The starting design is an antibody Fv modelled against a DUF2949 domain-containing protein from Cyanobacteriota. Every effect on binding described here, like every structure, is computed rather than measured.

Target: MRAPTQNELIRFIDQEIDISPDSLAMAIRQSQTSLGSLPMILWQYGLVNLNQLEKIFVWLEDFDTI

Starting design: VH: QVQLVESGGGVVQPGRSLRLSCAASGFTLSVYKMHWVRQAPGKGLEWVAVIKPDESEKYYADSVKGRFTISRDNSKNTLYLQMNSLRAEDTAVYYCARLSRASSLVKNISYIWGQGTMVTVSS VL: DIQMTQSPSTLSASVGDRVTITCRASQSISSYLAWYQQKPGKAPKLLIYKASNLQSGVPLRFSGSGSGTEFTLTISSLQPDDFATYYCQQDYSLITFGQGTKVEIK

A model of the two together, with the target as the first chain:
């Protein structure tokens, strides 16, 4: 079992979450540490709503299940 | 509005091959784990195969291993099931599905099923 | 391979009855169990996920319970719309389904 890479997470968010490219780019710059930082930064800056945040966490949890 | 639509089913003789398609709309298929599930007439549901976002990660039920291949075409947003060496016991409605392991931390979980396509393998 | 055994295979009940369907796993699956309703000619519809969580839009008369190896789906007051076949599904290791329970309304 492996976690998604930062790039895999960014691709999911870009493809599946309605967020502007500029907002995503800013959040990525703020999250230069770990994969778990990006969803929280999106939430903290109000760039995603609760339903979108839930979608990201479900995807992360399910990523490497069979 | 998200949707999965299967196609490519039909009547074939044993030993022949068939390729099923599953067109996705309203979401990007390649970032999700995608499944095929089948149901023989009058019988229950049987999981068949899964493909993960990493295309090299594919898993199959023992009943189809070596004969069936799951794949996708990202440019067409389409999932495939290549079925070779078909047998009578492969006769079923075939569903594609986007399923996820649900967590109690979420209020809603999105399970998406297609309407199915019928495959009949008979002499 | 985790086998899921449902009981009963067929159940007849009247409108208003309390209906209980059980599903038993061949080994512990924690709470990684879903319940589906399926009507003829239709794809399965999710009712319950992770053993006890009601999917949005599913009537409150449906509930799920259990963990480990034994799980139940309960319909507190059966309605005419509940005539269907019900399946449990585990996703603890691979995916397997129970064989189904057909609920017939008198």
């Amino acid at each position: 079992m492996r976690a998604p890479t930062q790039n895999e997470l960014i691709r999911f968010i870009d493809q599946e979450i309605d967020i502007s490219p500029d907002s995503l780019a800013m959040a990525i710059r703020q999250s230069q540490t770990s994969l778990g930082s990006l969803p929280m930064i999106l939430w903290q800056y109000g760039l995603v709503n609760l339903n979108q945040l839930e979608k990201i966490f479900v995807w992360l949890e399910d990523f490497d299940t069979i | 509005q998200v949707q999965l639509v299967e196609s490519g089913g039909g009547v074939v003789q044993p030993g022949r091959s068939l390729r099923l398609s599953c067109a996705a709309s309203g979401f990007t298929l390649s970032v999700y784990k995608m499944h095929w599930v089948r149901q023989a007439p009058g019988k229950g549901l049987e999981w068949v195969a899964v493909i993960k976002p990493d295309e090299s990660e594919k898993y199959y039920a023992d009943s189809v291993k070596g004969r069936f291949t799951i794949s996708r075409d990202n440019s067409k947003n389409t999932l495939y099931l290549q079925m070779n060496s078909l047998r009578a016991e492969d006769t079923a409605v075939y569903y594609c599905a986007r399923l996820s392991r649900a967590s109690s931390l979420v209020k809603n979980i999105s399970y998406i099923w297609g309407q199915g396509t019928m495959v009949t393998v008979s002499s | 391979d985790i086998q899921m055994t449902q009981s009963p295979s067929t159940l007849s009940a009247s409108v208003g009855d309390r209906v209980t369907i059980t599903c038993r796993a061949s080994q512990s699956i924690s709470s990684y169990l879903a319940w589906y309703q399926q009507k003829p000619g239709k794809a399965p519809k999710l009712l319950i996920y992770k053993a006890s969580n009601l999917q949005s839009g599913v009537p409150l008369r449906f509930s799920g319970s259990g963990s480990g190896t034994e799980f139940t789906l309960t319909i507190s007051s059966l309605q005419p719309d509940d005539f269907a076949t019900y399946y449990c599904q585990q996703d603890y290791s691979l995916i397997t389904f129970g064989q189904g329970t057909k609920v017939e309304i008198k």

Numbering is sequential along each chain. Binder residues are marked VH or VL, and unmarked residues belong to the target.

VH makes most of the contacts. CDR-H1 lies against the target's helical residues Arg11, Phe12, Gln15, Glu16 and Trp59, while CDR-H3 runs along Glu54, Val58, Glu61 and Asp62. The target's terminal loop, Asp64 to Ile66, meets VH Lys33, VH Lys52, VH Tyr59 and VL Leu94. This design is the current lead at the outset, and each candidate is built on, and compared with, the lead of the moment.

## VH 31 and 32

VH Val31 rests on Arg11, Phe12 and Glu16, and its backbone hydrogen-bonds to Trp59. VH Tyr32 contacts Phe12 and Trp59 and hydrogen-bonds to Glu16. What happens with isoleucine in place of VH Val31 and asparagine in place of VH Tyr32?

Predicted binding is greatly reduced, and the complex cannot be modelled reliably. Losing the ring beside the target's aromatic residues is a plausible cause, though neither replacement is tested alone.

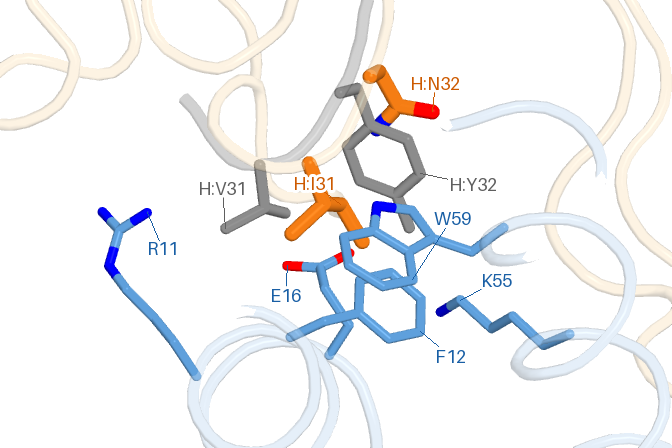
Isoleucine at VH 31 and asparagine at VH 32 are overlaid on the earlier pose near Phe12, Glu16 and Trp59, with old side chains gray, new ones orange and target residues blue. Only one of the repeated predictions is pictured each time, with dashes for its possible hydrogen bonds; the discussion ignores those that don't recur across predictions.

## VH 54

VH Asp54 only grazes Arg2. How does valine in place of VH Asp54 fare?

The calculation strongly disfavors it and yields no dependable pose. So faint a contact does not explain the loss.

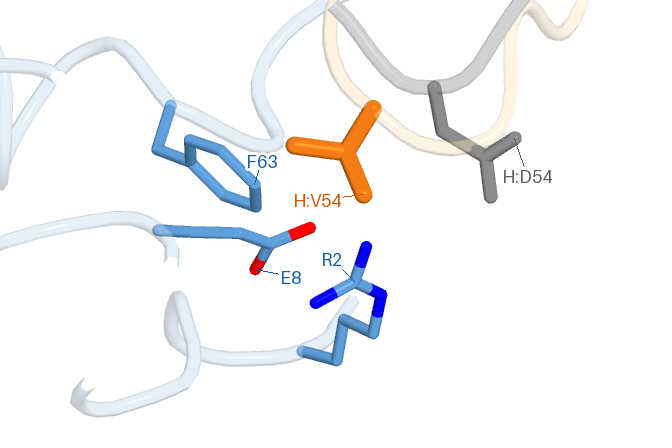
Valine at VH 54 is overlaid on the earlier pose near Arg2, Glu8 and Phe63.

## VH 30 and VL 94

VH Ser30 hydrogen-bonds to Arg11, and VL Leu94 lies against Ile66. What follows from arginine in place of VH Ser30 and phenylalanine in place of VL Leu94?

The pair is predicted to be very damaging, leaving the binder's placement uncertain. The new arginine may repel Arg11, or the rigid ring may crowd Ile66.

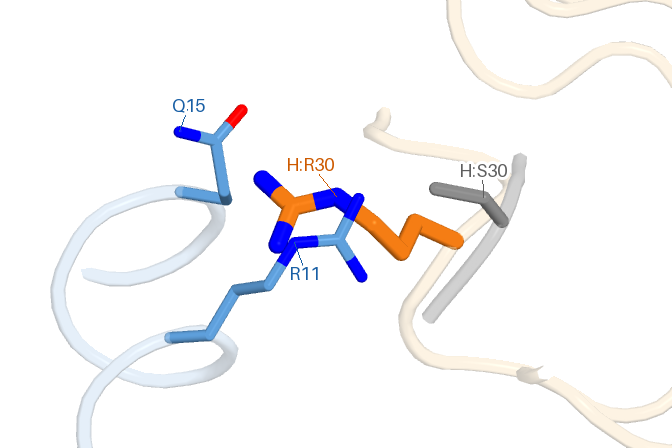
Arginine at VH 30 is overlaid on the earlier pose beside Arg11 and Gln15.

## VH 33 and 98

VH Lys33 forms a salt bridge with Asp62, hydrogen-bonds to Thr65 and the Ile66 backbone, and leans on Ile66. VH Arg98 brushes Glu16. What is the effect of glutamine in place of VH Lys33 and tyrosine in place of VH Arg98?

Predicted binding is sharply reduced, with no trustworthy pose. Both replacements remove positive charge facing an acidic surface, and the salt bridge is a likely loss.

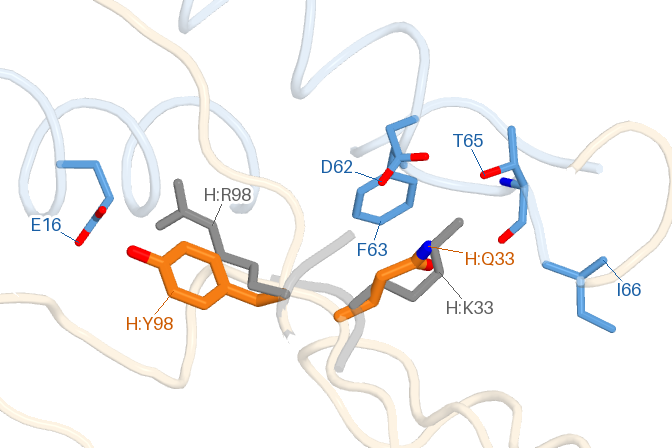
Glutamine at VH 33 and tyrosine at VH 98 are overlaid on the earlier pose near Glu16, Asp62, Thr65 and Ile66.

## VH 27 and 100

VH Phe27 scarcely reaches Glu16, and VH Ser100 sits against Asp62. How does the candidate do with glutamine in place of VH Phe27 and asparagine in place of VH Ser100?

It is heavily disfavored by the calculation, and its pose is unresolved. A phenylalanine here commonly braces CDR-H1 from within, so its removal may unsettle the loop.

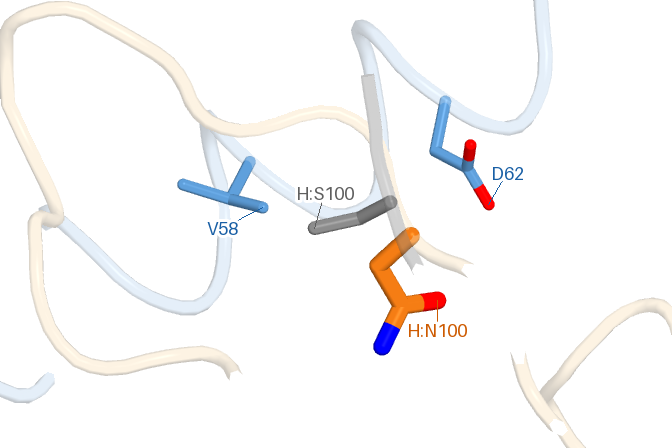
Asparagine at VH 100 is shown with Val58 and Asp62.

## VH 28

VH Thr28 touches Gln15 and hydrogen-bonds to both Gln15 and Glu16, also reaching the latter through its backbone. What does phenylalanine in place of VH Thr28 do?

This replacement is predicted to be damaging, and no reliable pose emerges. Phenylalanine has no hydroxyl, so it probably forfeits the side-chain hydrogen bonding at this polar edge.

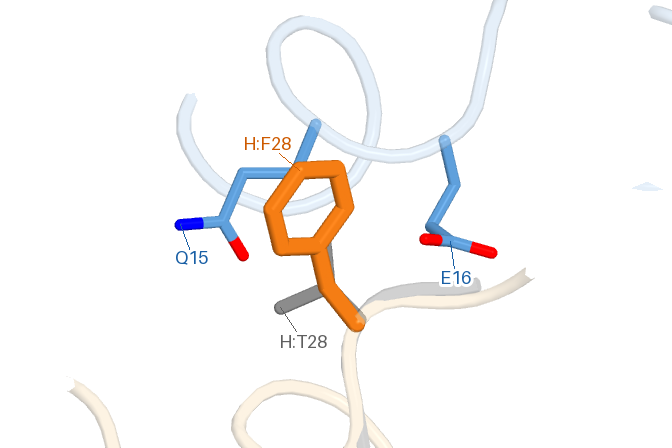
Phenylalanine at VH 28 is shown with Gln15 and Glu16.

## VH 54 and 106

VH Asp54 skims Arg2, while VH Val106 rests on Glu54 and Val58. What comes of tyrosine in place of VH Asp54 and lysine in place of VH Val106?

Predicted binding is essentially unchanged, so the current lead stays. VH Tyr54 lies against Glu8, Arg11, Trp59 and Phe63 and hydrogen-bonds to the backbone of Glu8 and Phe12. VH Glu55 gains a salt bridge with Arg2. However, VH Lys106 finds no lasting partner, and the hydrogen bonds from VH Ser30 to Arg11 and VH Lys52 to Thr65 disappear. Gains and losses seem to cancel.

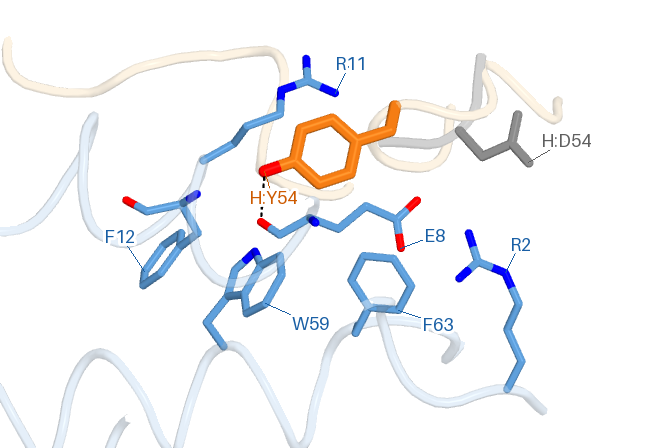
Tyrosine at VH 54 is shown with Glu8, Arg11, Phe12, Trp59 and Phe63.

## VH 33 and 50

VH Lys33 engages Asp62, Thr65 and Ile66, whereas VH Val50 has no regular contact. How do arginine in place of VH Lys33 and tyrosine in place of VH Val50 fare?

The calculation disfavors them by a wide margin and settles on no clear pose. The charge is preserved, so added bulk at either position may be crowding the target's terminal loop.

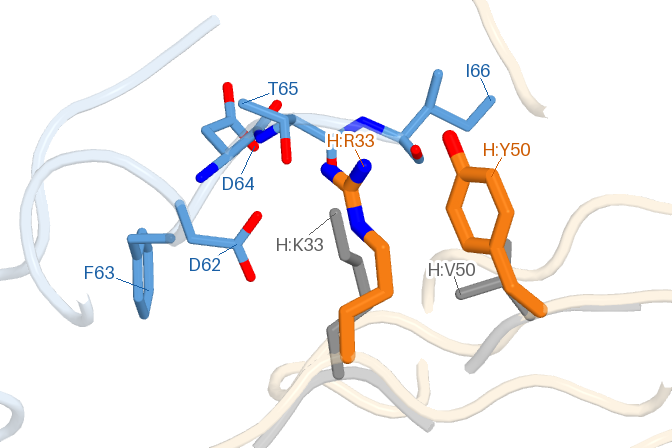
Arginine at VH 33 and tyrosine at VH 50 are overlaid on the earlier pose near Asp62, Thr65 and Ile66.

## VH 28 and 30

VH Thr28 hydrogen-bonds to Gln15 and Glu16, and VH Ser30 to Arg11. What happens with phenylalanine in place of VH Thr28 and aspartate in place of VH Ser30?

Predicted binding is reduced, and the pose is unreliable. Aspartate could in principle pair with Arg11, but it does not rescue the phenylalanine, which is already disfavored alone.

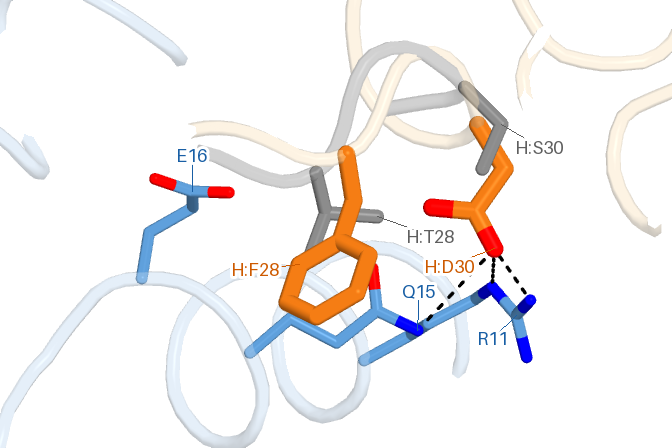
Phenylalanine at VH 28 and aspartate at VH 30 are shown with Arg11, Gln15 and Glu16.

## VH 28, 101 and 102

VH Thr28 bonds to Gln15 and Glu16. VH Arg101 touches Thr65 and hydrogen-bonds to Asp62 through its backbone, and VH Ala102 grazes Glu61. What results from leucine in place of VH Thr28, leucine in place of VH Arg101 and tyrosine in place of VH Ala102?

The combination is predicted to be severely damaging, with no credible pose. Losing a hydroxyl and a positive charge near acidic residues could contribute, as could the added ring.

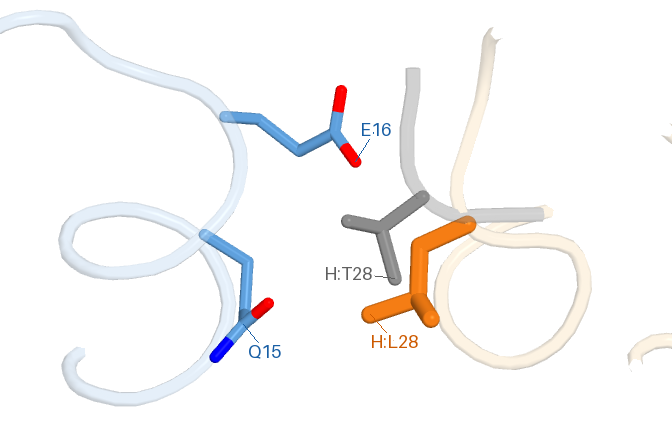
Leucine at VH 28 is shown with Gln15 and Glu16.

## VH 30 and 101

VH Ser30 bonds to Arg11, and VH Arg101 meets Asp62 and Thr65. What is the effect of glycine in place of VH Ser30 and serine in place of VH Arg101?

Predicted binding is much reduced, and the binder cannot be placed with confidence. Glycine may loosen CDR-H1, while serine gives up the arginine's reach and charge.

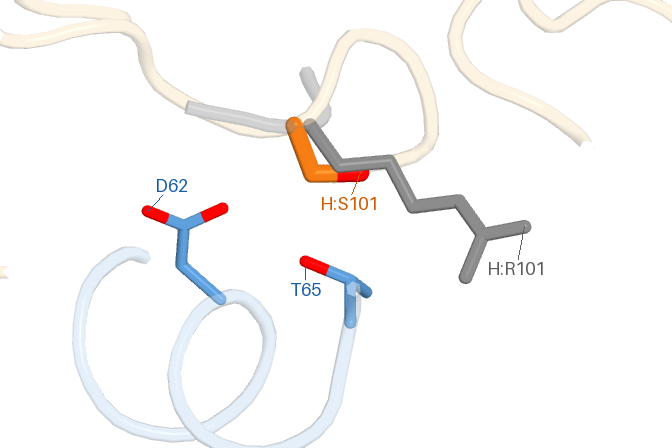
Serine at VH 101 is shown with Asp62 and Thr65.

## VH 31, 32 and 107

VH Val31 and VH Tyr32 together cover Arg11, Phe12, Glu16 and Trp59, and VH Lys107 brushes Glu54. What follows from phenylalanine in place of VH Val31, tryptophan in place of VH Tyr32 and serine in place of VH Lys107?

Predicted binding is improved, and this candidate becomes the current lead. VH Phe31 keeps the valine's contacts and adds Gln15. VH Trp32 leaves Glu16 and spreads across Phe12, Lys55, Val58 and Trp59. VH Ser107 hydrogen-bonds to Glu54, and VH Ile109 settles against Glu54 and Lys55.

Broader coverage of the hydrophobic patch probably helps, though the credit cannot be divided. The gain comes despite VH Thr28 releasing Gln15 and VH Ser30 releasing Arg11.

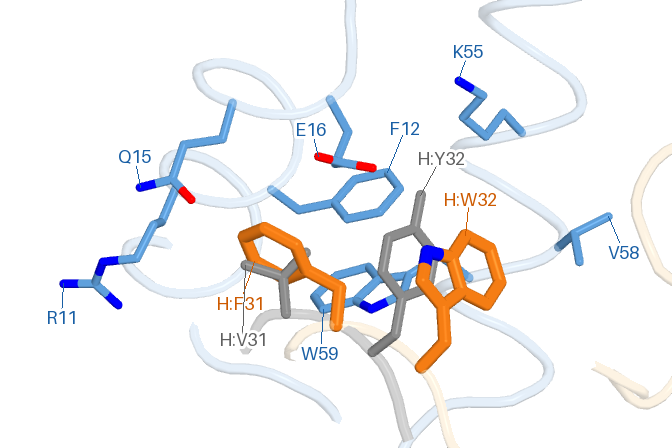
Phenylalanine at VH 31 and tryptophan at VH 32 are shown with Phe12, Gln15, Val58 and Trp59.

## VH 27 and VL 94

VH Phe27 skims Glu16, and VL Leu94 contacts Ile66. How does the current lead respond to tyrosine in place of VH Phe27 and methionine in place of VL Leu94?

These conservative replacements are predicted to be highly damaging and give no dependable pose. The contacts offer little explanation, although this is another setback involving VH 27.

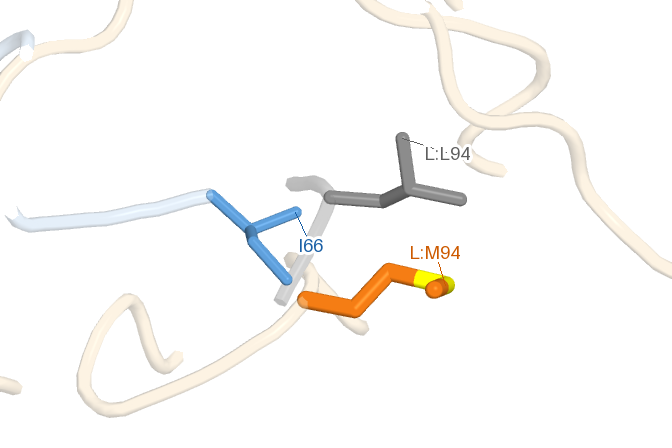
Methionine at VL 94 is shown with Ile66.

## VH 31

VH Phe31 lies against Arg11, Phe12, Gln15 and Glu16, with a backbone hydrogen bond to Trp59. What does tyrosine in place of VH Phe31 do?

The calculation disfavors it. The ring loses Arg11 but keeps its other partners, and VH Lys33 moves against Asp62. The extra hydroxyl gains no hydrogen bond to the target and may push the ring off its best position.

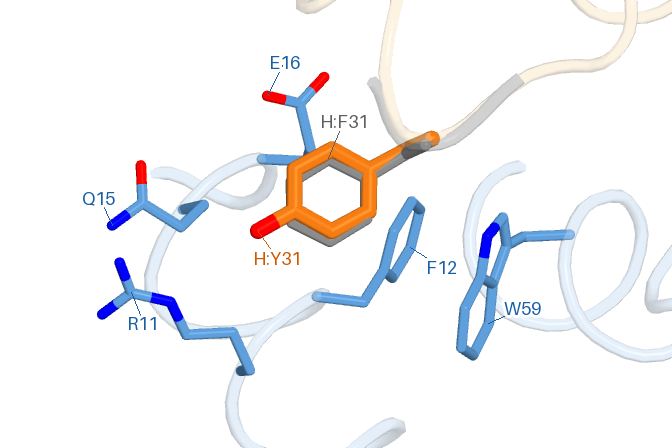
Tyrosine at VH 31 is shown with Arg11, Phe12, Gln15, Glu16 and Trp59.

## VH 100 and 109

VH Ser100 touches Asp62, and VH Ile109 touches Glu54 and Lys55. What comes of leucine in place of VH Ser100 and tyrosine in place of VH Ile109?

The pair is predicted to be advantageous, and both enter the current lead. VH Leu100 stays on Asp62, while VH Tyr109 keeps only Lys55. VH Lys33 loses its hydrogen bond to the Ile66 backbone and rests against Thr65. A ring lying along the lysine's hydrocarbon stem may help, but the contacts reveal no obvious gain.

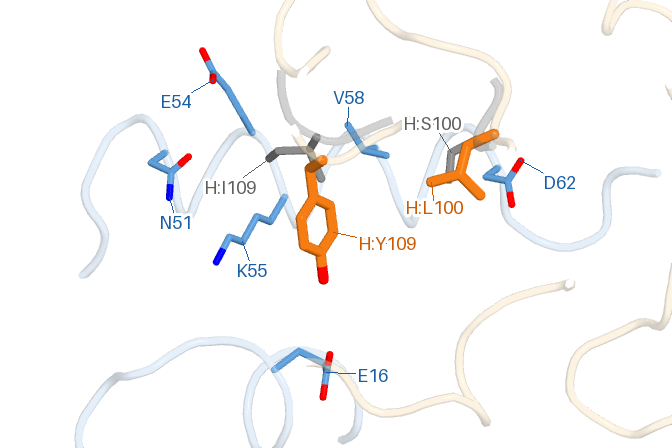
Leucine at VH 100 and tyrosine at VH 109 are shown with Glu54, Lys55, Val58 and Asp62.

## VL 93

VL Ser93 has no lasting contact with the target. What is the effect of arginine in place of VL Ser93?

This replacement is favored by the calculation and joins the current lead. The arginine only brushes Ile66, and VH Leu100 now also reaches Val58. Attraction to the target's acidic tail may contribute, although no new salt bridge appears.

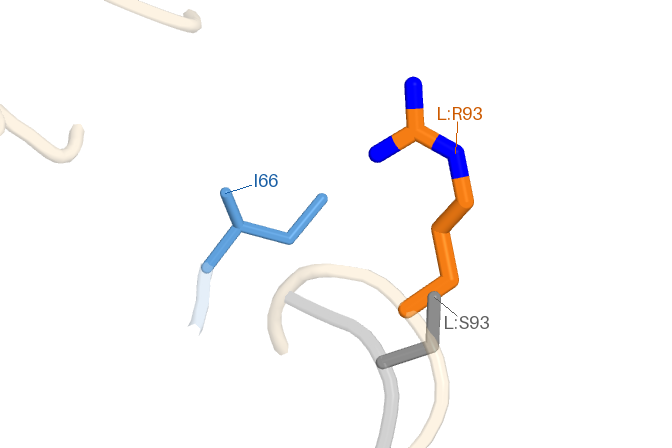
Arginine at VL 93 is shown with Ile66.

## VH 57, VH 109 and VL 94

VH Glu57 and, by now, VL Leu94 only graze Ile66, while VH Tyr109 rests on Lys55. What happens with aspartate in place of VH Glu57, arginine in place of VH Tyr109 and aspartate in place of VL Leu94?

Predicted binding is drastically reduced, and the pose becomes uncertain. Like charges may be responsible, with arginine facing Lys55 and a new acid approaching the acidic tail.

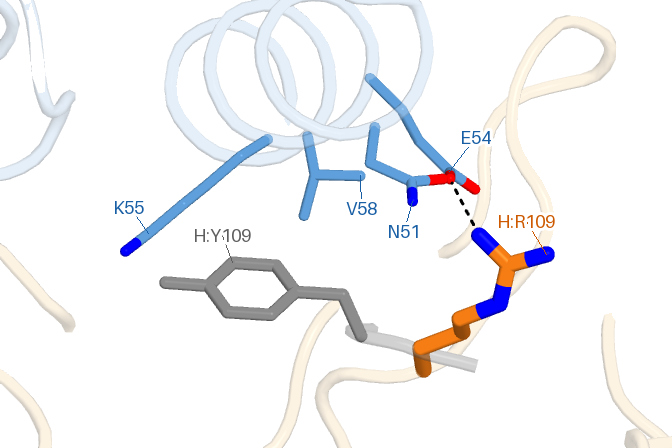
Arginine at VH 109 is shown with Asn51, Glu54, Lys55 and Val58.

## VH 100 and 106

VH Leu100 contacts Val58 and Asp62, while VH Val106 no longer holds onto the target. How do asparagine in place of VH Leu100 and serine in place of VH Val106 fare?

Together they are predicted to be advantageous, and the candidate becomes the current lead. VH Asn100 keeps only Asp62, and VH Ser106 hydrogen-bonds to Glu54. VH Trp32 reaches Asp62, VL Arg93 settles on Ile66, and VL Leu94 forms a backbone-to-backbone hydrogen bond with Ile66. The backbone bond from VH Arg101 to Asp62 is lost.

Polar side chains plausibly suit this acidic helix face. Asparagine at VH 100 also appeared in a disfavored candidate, which suggests that the accompanying glutamine at VH 27, or the different surroundings, caused that loss.

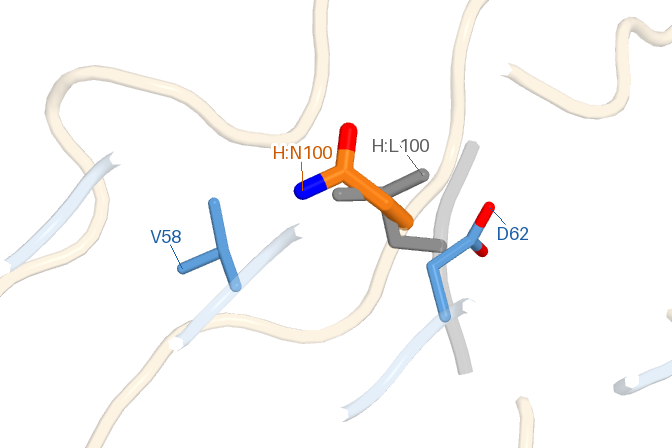
Asparagine at VH 100 is shown with Val58 and Asp62.

## What the predictions favor

The best design overall carries VH Phe31, VH Trp32, VH Asn100, VH Ser106, VH Ser107, VH Tyr109 and VL Arg93. Its predicted binding is greatly improved over the start, and its interface is modelled with confidence.

Final design: VH: QVQLVESGGGVVQPGRSLRLSCAASGFTLSFWKMHWVRQAPGKGLEWVAVIKPDESEKYYADSVKGRFTISRDNSKNTLYLQMNSLRAEDTAVYYCARLNRASSLSSNYSYIWGQGTMVTVSS VL: DIQMTQSPSTLSASVGDRVTITCRASQSISSYLAWYQQKPGKAPKLLIYKASNLQSGVPLRFSGSGSGTEFTLTISSLQPDDFATYYCQQDYRLITFGQGTKVEIK

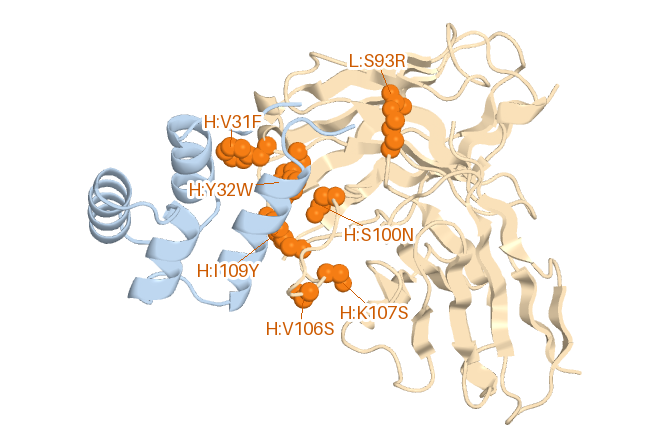
The whole final complex is shown with the target pale blue, the binder pale orange and the side chains that differ from the start as orange spheres.

The predictions favor an aromatic center, with phenylalanine at VH 31 and tryptophan at VH 32 covering Phe12, Val58 and Trp59. Around it, they favor polar partners for the target's acids: threonine at VH 28 for Glu16, serine at VH 106 for Glu54, and lysines at VH 33 and VH 52 for Asp62 and Asp64. VH 100 accepts several side chains beside Asp62. Tyrosine at VH 109 rests on Lys55, while VH Tyr59, VL Arg93 and VL Leu94 surround Ile66.

The clearest replacements to avoid, each disfavored alone, are phenylalanine at VH 28, tyrosine at VH 31 and valine at VH 54. Evidence from combined replacements is less certain, but it argues against shrinking VH 32, disturbing VH Phe27, VH Ser30, VH Lys33, VH Arg101 or VL Leu94, and bringing like charges together across the interface.